Researcher: One phenylalanine stands out on this target, sitting on a strand where much of the binder converges. The target is a DUF4873 domain-containing protein from unclassified Streptomyces, and the binder is a nanobody.
Target sequence: MPRHIESDAVLVIDGTEWAVYARVSIFGDGAQVKGWFGSLRSDDLRLERELLNARVAILRMPDGKEGLIRTSDGPSSRRGEVAFTGSGRPPA
Starting nanobody: QVQLVESGGGLVQAGGSLRLSCAASGFNNDDDATAWYRQAPGKEREWVAAIEPPVGNIKYADSVKGRFTISRDNAKNTVYLQMNSLKPEDTAVYYCYVYWSGGYWGQGTQVTVSA

The predicted pose of the binder on its target:
Amino acid sequence: MPRHIESDAVLVIDGTEWAVYARVSIFGDGAQVKGWFGSLRSDDLRLERELLNARVAILRMPDGKEGLIRTSDGPSSRRGEVAFTGSGRPPA
Amino acid sequence: QVQLVESGGGLVQAGGSLRLSCAASGFNNDDDATAWYRQAPGKEREWVAAIEPPVGNIKYADSVKGRFTISRDNAKNTVYLQMNSLKPEDTAVYYCYVYWSGGYWGQGTQVTVSA
Repeated sequence: MPRHIESDAVLVIDGTEWAVYARVSIFGDGAQVKGWFGSLRSDDLRLERELLNARVAILRMPDGKEGLIRTSDGPSSRRGEVAFTGSGRPPA
Repeated sequence: QVQLVESGGGLVQAGGSLRLSCAASGFNNDDDATAWYRQAPGKEREWVAAIEPPVGNIKYADSVKGRFTISRDNAKNTVYLQMNSLKPEDTAVYYCYVYWSGGYWGQGTQVTVSA
């Protein structure tokens, strides 16, 4: 069943930590996760460029759970937000 | 009052097309992900497609890739599911789900694909 998480979080890019606000949407059948994606907000305008350059990062939630994310192929129409696609298990 | 209203379902022959709509009211969903799910009789509800409008994330279930397209019209607060090359296996009640405030389901719209 679908799940949604909104939380302050930490994004780790090449060992550097960034404070972000993460919105994560998880979709799938029953208990089987079929995918997850979301967006990150940050007051630091450099975040989008750094994430796009790195292509991948680790999203760490306050409870310590982590998920691997990649930059989204879709356009971002909102300033200060960066789209991501999750790989593997979500940080839930 | 928050409402999600699906429409566009109906009876169609195999190979045909339908366009489903999920119109939201009572909240602004231009920042929230929306997913389409479907449930055939006697089966569990299964995920079909998802979109996150402001950032453009889109994903499809393998069974519908290449045949279904999810999209959004921000001005109308509406998410669409264009269903082409429909098969009898696509027969189900289709529900939209918005990833807002812990999640909100629409009432569903019936799609019936006859051989």
What surrounds that phenylalanine?

Modeller: It is the target's Phe37. In the starting design, the binder's Ala33, Ala50, Glu52, Asn57 and Lys59 all lie against it. Target Phe27 is close by, and charged target residues surround the pair: Arg23 and Arg78 are positive, Glu6 and Asp29 negative. Everything here, from the structures to the direction of each binding change, comes from computation; no measurement has confirmed it.

Researcher: Could aspartate in place of Glu52, with glutamine in place of Tyr97, weaken the interaction with the target?

Modeller: Yes, it likely weakens it, so the starting design remains the working design. Glu52, in the second binding loop (CDR2), rests on target Phe37 and Gly38; Tyr97, in the third (CDR3), rests on target Pro2. The mutant has no pose reliable enough to show what replaces those contacts, so the cause stays open.

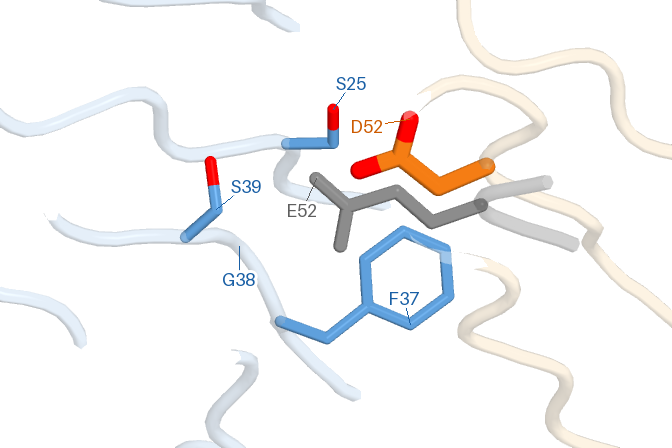
Aspartate in place of Glu52, with the old side chain in gray, the new one in orange and target residues including Phe37 and Gly38 in blue. These views use one predicted model apiece and draw its polar contacts as dashes; the discussion ignores those that don't recur across predictions.

Researcher: Should I prioritize methionine in place of Glu52 plus phenylalanine in place of Tyr97 when choosing which binders to make?

Modeller: No particular reason; predicted binding is about unchanged, and the working design stays. Met52 keeps Phe37 and Gly38 and adds target Arg23, while Phe97 still covers Pro2. Elsewhere, the binder's Tyr37 loses a hydrogen bond to the backbone of target Gly28. Gains and losses may roughly cancel.

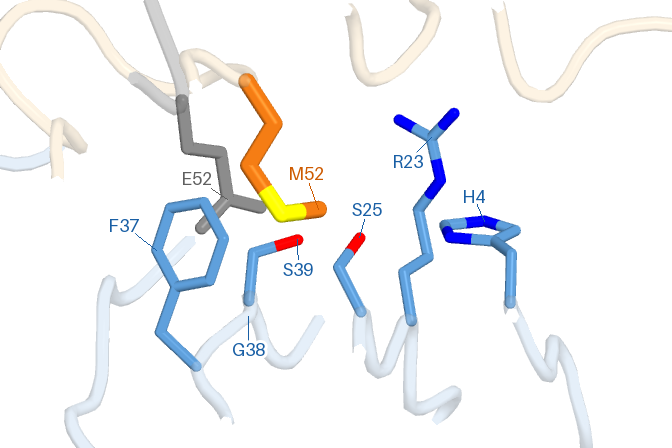
Methionine in place of Glu52, near target Arg23, Phe37 and Gly38.

Researcher: Now four changes: glutamate in place of Asp30, aspartate in place of Glu52, isoleucine in place of Pro54 and glutamate in place of Gly102. Is the interaction likely to be reinforced?

Modeller: Yes, likely reinforced, and this mutant becomes the working design. Pro54, in CDR2, touches target Arg78. Ile54 touches Arg78, Arg23 and Glu81, and its backbone still hydrogen-bonds to Ser77. That wider coverage by a larger nonpolar side chain may help. Asp52 keeps Phe37 but not Gly38, Glu102 only grazes His4, and residue 30 makes no steady contact before or after. The changes came together, so none earns the credit alone.

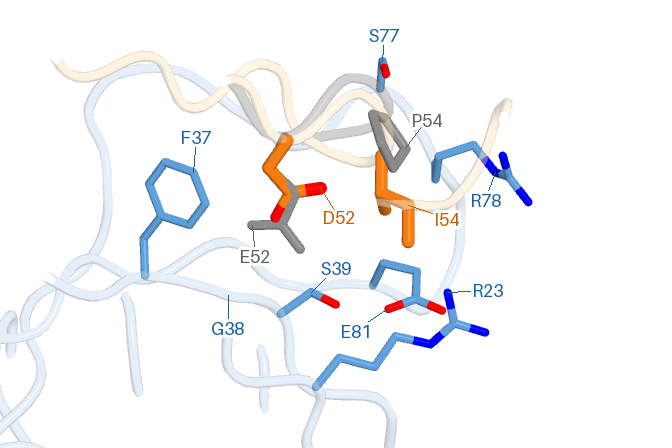
Isoleucine in place of Pro54 and aspartate in place of Glu52, near target Arg23, Phe37, Arg78 and Glu81.

Researcher: Next, glutamate in place of Asp32 and threonine in place of Ile58. Should that be considered a downgrade from the working design?

Modeller: No, an upgrade by prediction, and it is carried forward. Asp32, in the first binding loop (CDR1), sits near target Glu6, where like charges repel. Glu32 instead forms a salt bridge with target Arg23, a plausible source of the gain. Ile58 only grazed Phe37, and Thr58 has no steady contact. Not everything improves: Asn57 loses a hydrogen bond to Ser72.

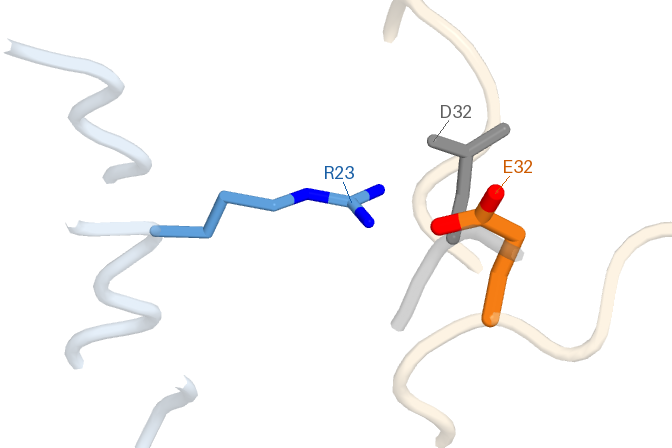
Glutamate in place of Asp32, near target Arg23.

Researcher: Could arginine in place of Glu32, arginine in place of Ala50, glycine in place of Asp52 and threonine in place of Pro53 weaken the interaction?

Modeller: Yes, the predicted loss is large, and the working design stands. Before the changes, Glu32 pairs with target Arg23, Ala50 lies on Phe27 and Phe37, Asp52 lies on Phe37, and the backbone of Pro53 hydrogen-bonds to Arg78. No trustworthy pose shows the new contacts. Arg32 would bring positive charge towards Arg23, which may contribute, but four changes at once hide the individual effects.

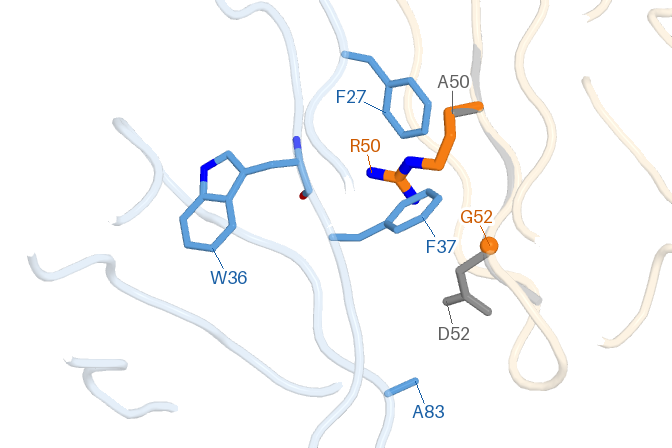
Arginine in place of Ala50 and glycine in place of Asp52, laid onto the earlier design's pose near target Phe27 and Phe37.

Researcher: Should I prioritize threonine in place of Ala33 with alanine in place of Pro53?

Modeller: Yes, prioritize it; predicted binding rises, and this becomes the working design. Thr33, in CDR1, still lies on target Phe37. Ala53 merely grazes Arg78, giving up the backbone hydrogen bond Pro53 had there. Meanwhile the binder's Tyr99 gains a hydrogen bond to target Glu6, which may offset that loss. The two changes are not separated.

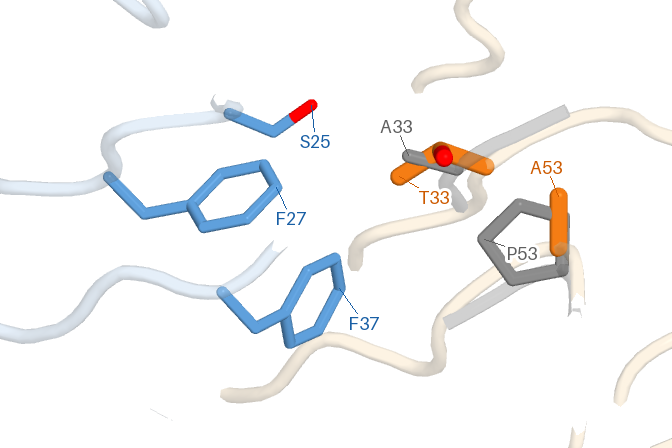
Threonine in place of Ala33 and alanine in place of Pro53, near target Ser25, Phe27 and Phe37.

Researcher: Is the interaction likely to be reinforced by glutamate in place of Asp52 together with glycine in place of Val55?

Modeller: No, likely undermined, and badly; the mutant is dropped. Glu52 keeps Phe37 and adds target Ala83. Val55, however, lies against Pro75, Ser76, Ser77 and Ala83, whereas Gly55 barely reaches Ala83. Glycine has no side chain to cover that surface, a likely part of the loss. Tyr99 also loses its bond to Glu6.

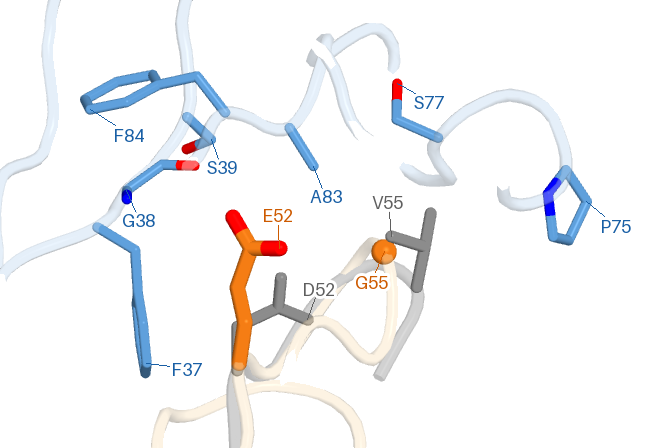
Glutamate in place of Asp52 and glycine in place of Val55, near target Phe37, Pro75, Ser77 and Ala83.

Researcher: What about threonine in place of Asn28 and valine in place of Asn57? Is that a downgrade from the working design?

Modeller: Yes, a steep one by prediction, so nothing carries over. Asn57, in CDR2, sits against target Thr85; Val57 moves to Phe37. Residue 28 has no steady contact either way. A nonpolar side chain on Phe37 looks reasonable, so these contacts don't explain the size of the fall.

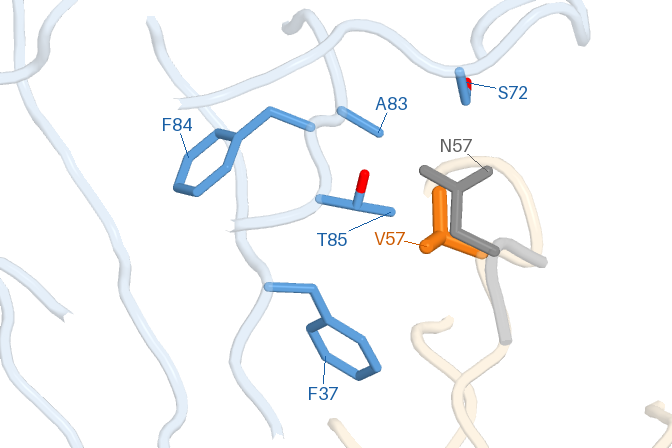
Valine in place of Asn57, near target Phe37, Ala83 and Thr85.

Researcher: Could isoleucine in place of Asp31, valine in place of Asn57 and aspartate in place of Gly103 weaken the interaction?

Modeller: Yes, it likely weakens it, and the working design holds. Asp31 has salt bridges with target Arg78 and Arg79; Ile31 makes no steady contact. Val57 again trades Thr85 for Phe37, and Asp103 only brushes His4. Thr33 gains contact with His4 and a hydrogen bond to Ser25, while Tyr99 loses its bond to Glu6. This mixed balance doesn't single out a cause.

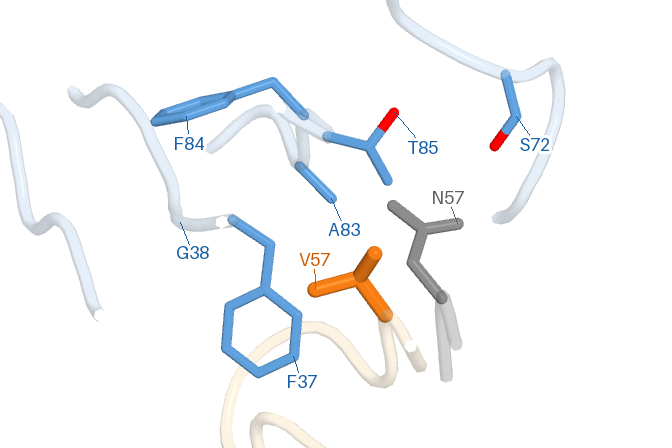
Valine in place of Asn57, near target Phe37, Gly38, Ala83 and Thr85.

Researcher: Should I prioritize a mutant with tyrosine in place of both Ala50 and Asn57, isoleucine in place of Asp52 and tryptophan in place of Tyr99?

Modeller: No, deprioritize it; predicted binding falls sharply, and the working design is kept. Ala50 lies on target Phe27 and Phe37, Asp52 on Phe37, Asn57 on Thr85, and Tyr99 on His4 with a hydrogen bond to Glu6. The new pose is too uncertain to read. Bulk in place of small Ala50 may crowd the two phenylalanines, though the other changes could matter as much.

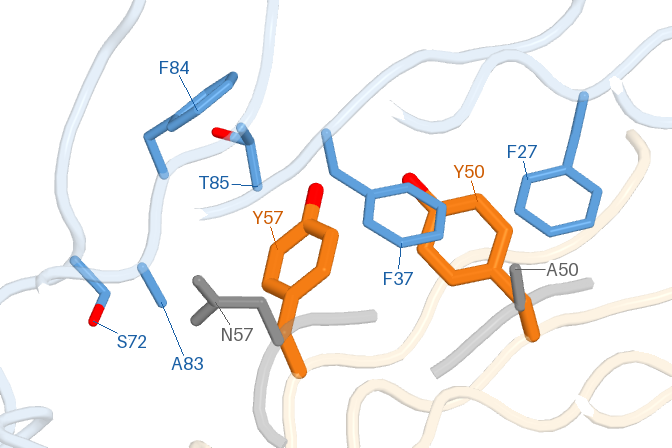
Tyrosine in place of Asn57 and of Ala50, near target Phe27, Phe37 and Thr85.

Researcher: Is the interaction likely to be reinforced by valine in place of Ala50, valine in place of Ile51, threonine in place of Asn57 and arginine in place of Lys59?

Modeller: No, likely undermined, again by a wide margin, and the mutant is set aside. Val50 keeps both phenylalanines. Val51 loses a faint touch on Phe37, and Thr57 just grazes Ala83 where Asn57 had Thr85. Lys59 touches Thr85 and hydrogen-bonds to the backbone of target Gly86; Arg59 shifts to Phe37 without that bond. Losing it may contribute.

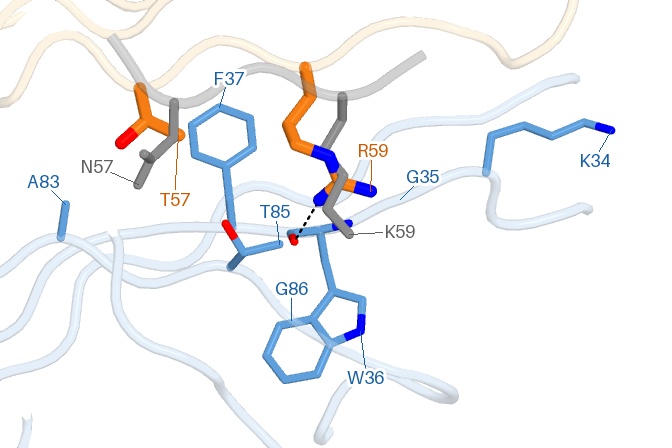
Arginine in place of Lys59 and threonine in place of Asn57, near target Phe37, Thr85 and Gly86.

Researcher: Would valine in place of Asn57 with aspartate in place of Gly103 be a downgrade?

Modeller: Yes, a large predicted one, so the working design is unchanged. Val57 reaches Phe37 and Ala83 instead of Thr85, and Asp103 grazes Met1 and His4. Asp31 loses its salt bridge with Arg79, and Ile54 loses Ala83. Those losses may matter, but they don't separate the two changes.

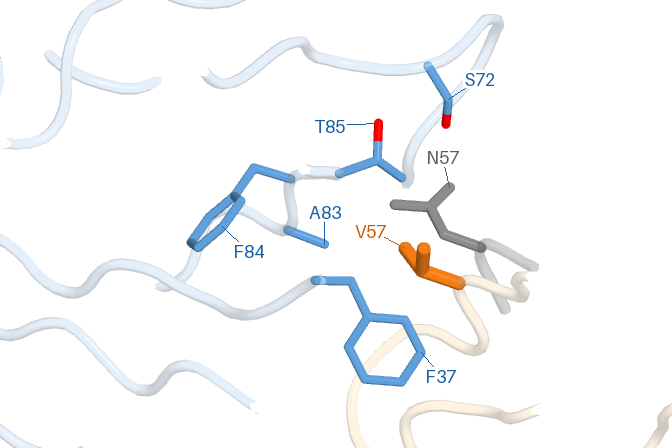
Valine in place of Asn57, near target Phe37, Ala83 and Thr85.

Researcher: Could valine in place of Asn57, alanine in place of Trp100 and glycine in place of Ser101 weaken the interaction?

Modeller: Yes, it likely does, and the mutant is not adopted. Val57 moves from Thr85 to Phe37. Residues 100 and 101, in CDR3, have no steady target contact before or after. Asp31 loses Arg79 and Ile54 loses Ala83, as in the previous mutant, but the cause remains unclear.

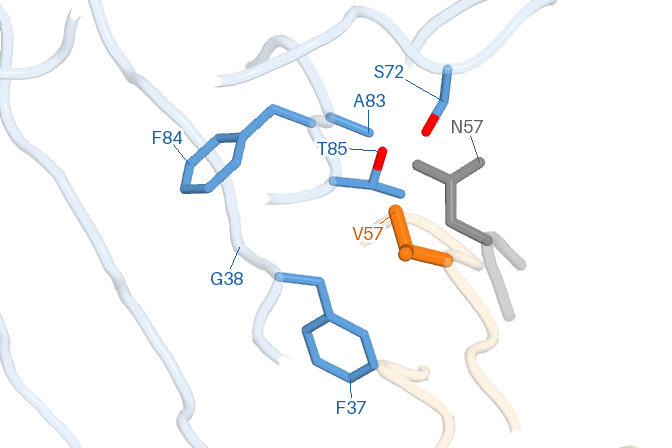
Valine in place of Asn57, near target Phe37, Gly38 and Thr85.

Researcher: Should I prioritize valine in place of Asn57 with only glycine in place of Ser101?

Modeller: No, deprioritize it; predicted binding falls, and the working design remains. Val57 makes the same switch to Phe37, and residue 101 still touches nothing steadily. Ile54 loses Ala83 and Lys59 loses Thr85, so less contact around the edge is a possible reason.

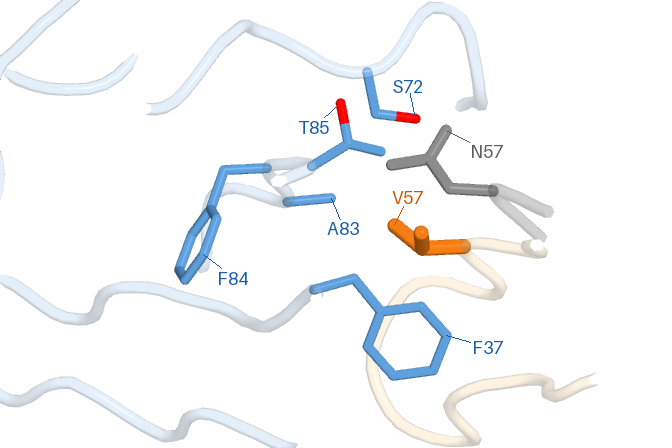
Valine in place of Asn57, near target Phe37, Ser72 and Thr85.

Researcher: Is the interaction likely to be reinforced by lysine in place of Asn29 and valine in place of Asn57?

Modeller: No, likely undermined, so it goes no further. Residue 29, in CDR1, has no steady contact as either asparagine or lysine. Val57 takes Phe37 over Thr85, while Asp31 loses Arg79 and Ile54 loses Ala83. The contacts leave the separate effects unresolved.

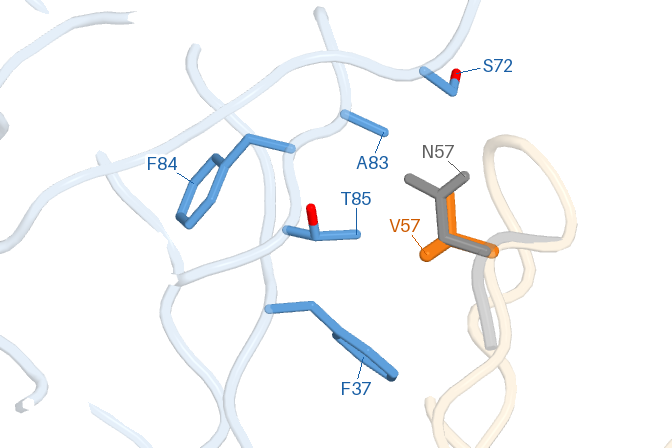
Valine in place of Asn57, near target Phe37, Ala83 and Phe84.

Researcher: Take isoleucine in place of Asp31, valine in place of Asn57 and alanine in place of Trp100. Is that mutant a downgrade?

Modeller: No, a predicted upgrade, and it becomes the working design. Ile31 gives up the salt bridges to Arg78 and Arg79, Val57 swaps Thr85 for Phe37, and residue 100 stays out of steady contact. Glu32 now pairs with Arg23, although it also sits near like-charged Glu6, and Thr33 reaches His4. That new salt bridge may help pay for the lost ones. Each change also appears in a weaker mutant, so the combination matters.

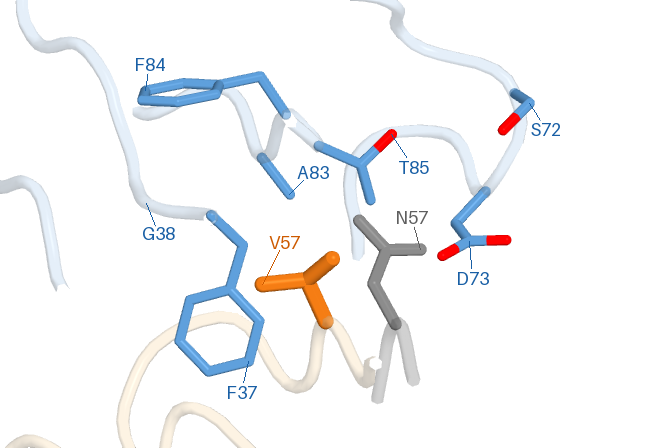
Valine in place of Asn57, near target Phe37, Gly38, Asp73 and Thr85.

Researcher: Could aspartate in place of Glu32, alanine in place of Val55 and tryptophan in place of Tyr99 weaken the interaction?

Modeller: Yes, it likely weakens it, and the working design stays. Asp32 pairs with Arg78 rather than Arg23 and remains near Glu6. Val55 covers Ser39, Glu81 and Ala83; Ala55 only grazes Ser72, Pro75 and Ala83, so its smaller side chain may cost contact. Trp99 still lies on His4, as Tyr99 did. Asp52 and Ile54 both lose Arg23.

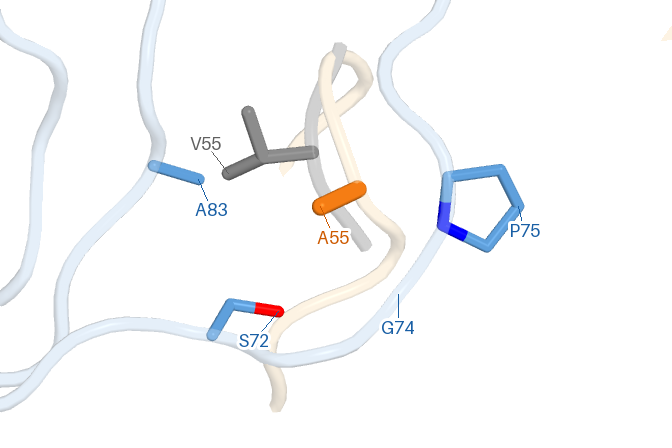
Alanine in place of Val55, with the old binder laid onto the new pose near target Ser72, Pro75 and Ala83.

Researcher: Which design finishes best, and what does this target want from a binder?

Modeller: The best is the mutant with Ile31, Val57 and Ala100, predicted to bind far better than the start.
Final design: QVQLVESGGGLVQAGGSLRLSCAASGFNNEIETTAWYRQAPGKEREWVAAIDAIVGVTKYADSVKGRFTISRDNAKNTVYLQMNSLKPEDTAVYYCYVYASEGYWGQGTQVTVSA

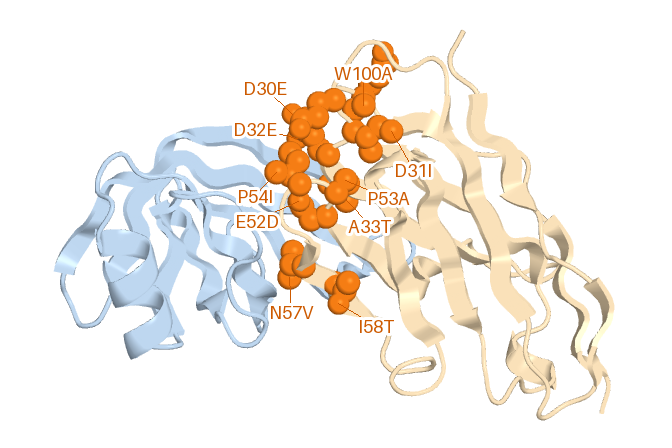
The whole final complex, with the target in pale blue, the binder in pale orange and the side chains that differ from the start as orange spheres.

Modeller: The predictions favor a small residue at 50, where alanine fits against Phe27 and Phe37; arginine, tyrosine and valine there all came in much weaker mutants, always with other changes. At 32 they favor glutamate facing Arg23, and arginine looks risky. Asp52 also pairs with Arg23 in the final design, but it appeared in both a weaker and a stronger mutant, so its own value is uncertain.

Around that core, position 54 suits a nonpolar isoleucine, and 55 a valine: glycine and alanine both accompanied losses. Lys59 is worth keeping for its bond to Gly86. Tyrosines at 97 and 99 cover Pro2 and His4; phenylalanine at 97 looks tolerable, while tryptophan at 99 appeared only in weaker mutants.

Treat Val57 with care. It rests on Phe37, yet succeeded in only one combination. Avoid assuming that a salt bridge is essential, since the best design does without those of Asp31. Aspartate at 103 and glycine at 101 are also poor bets, though neither was tested alone.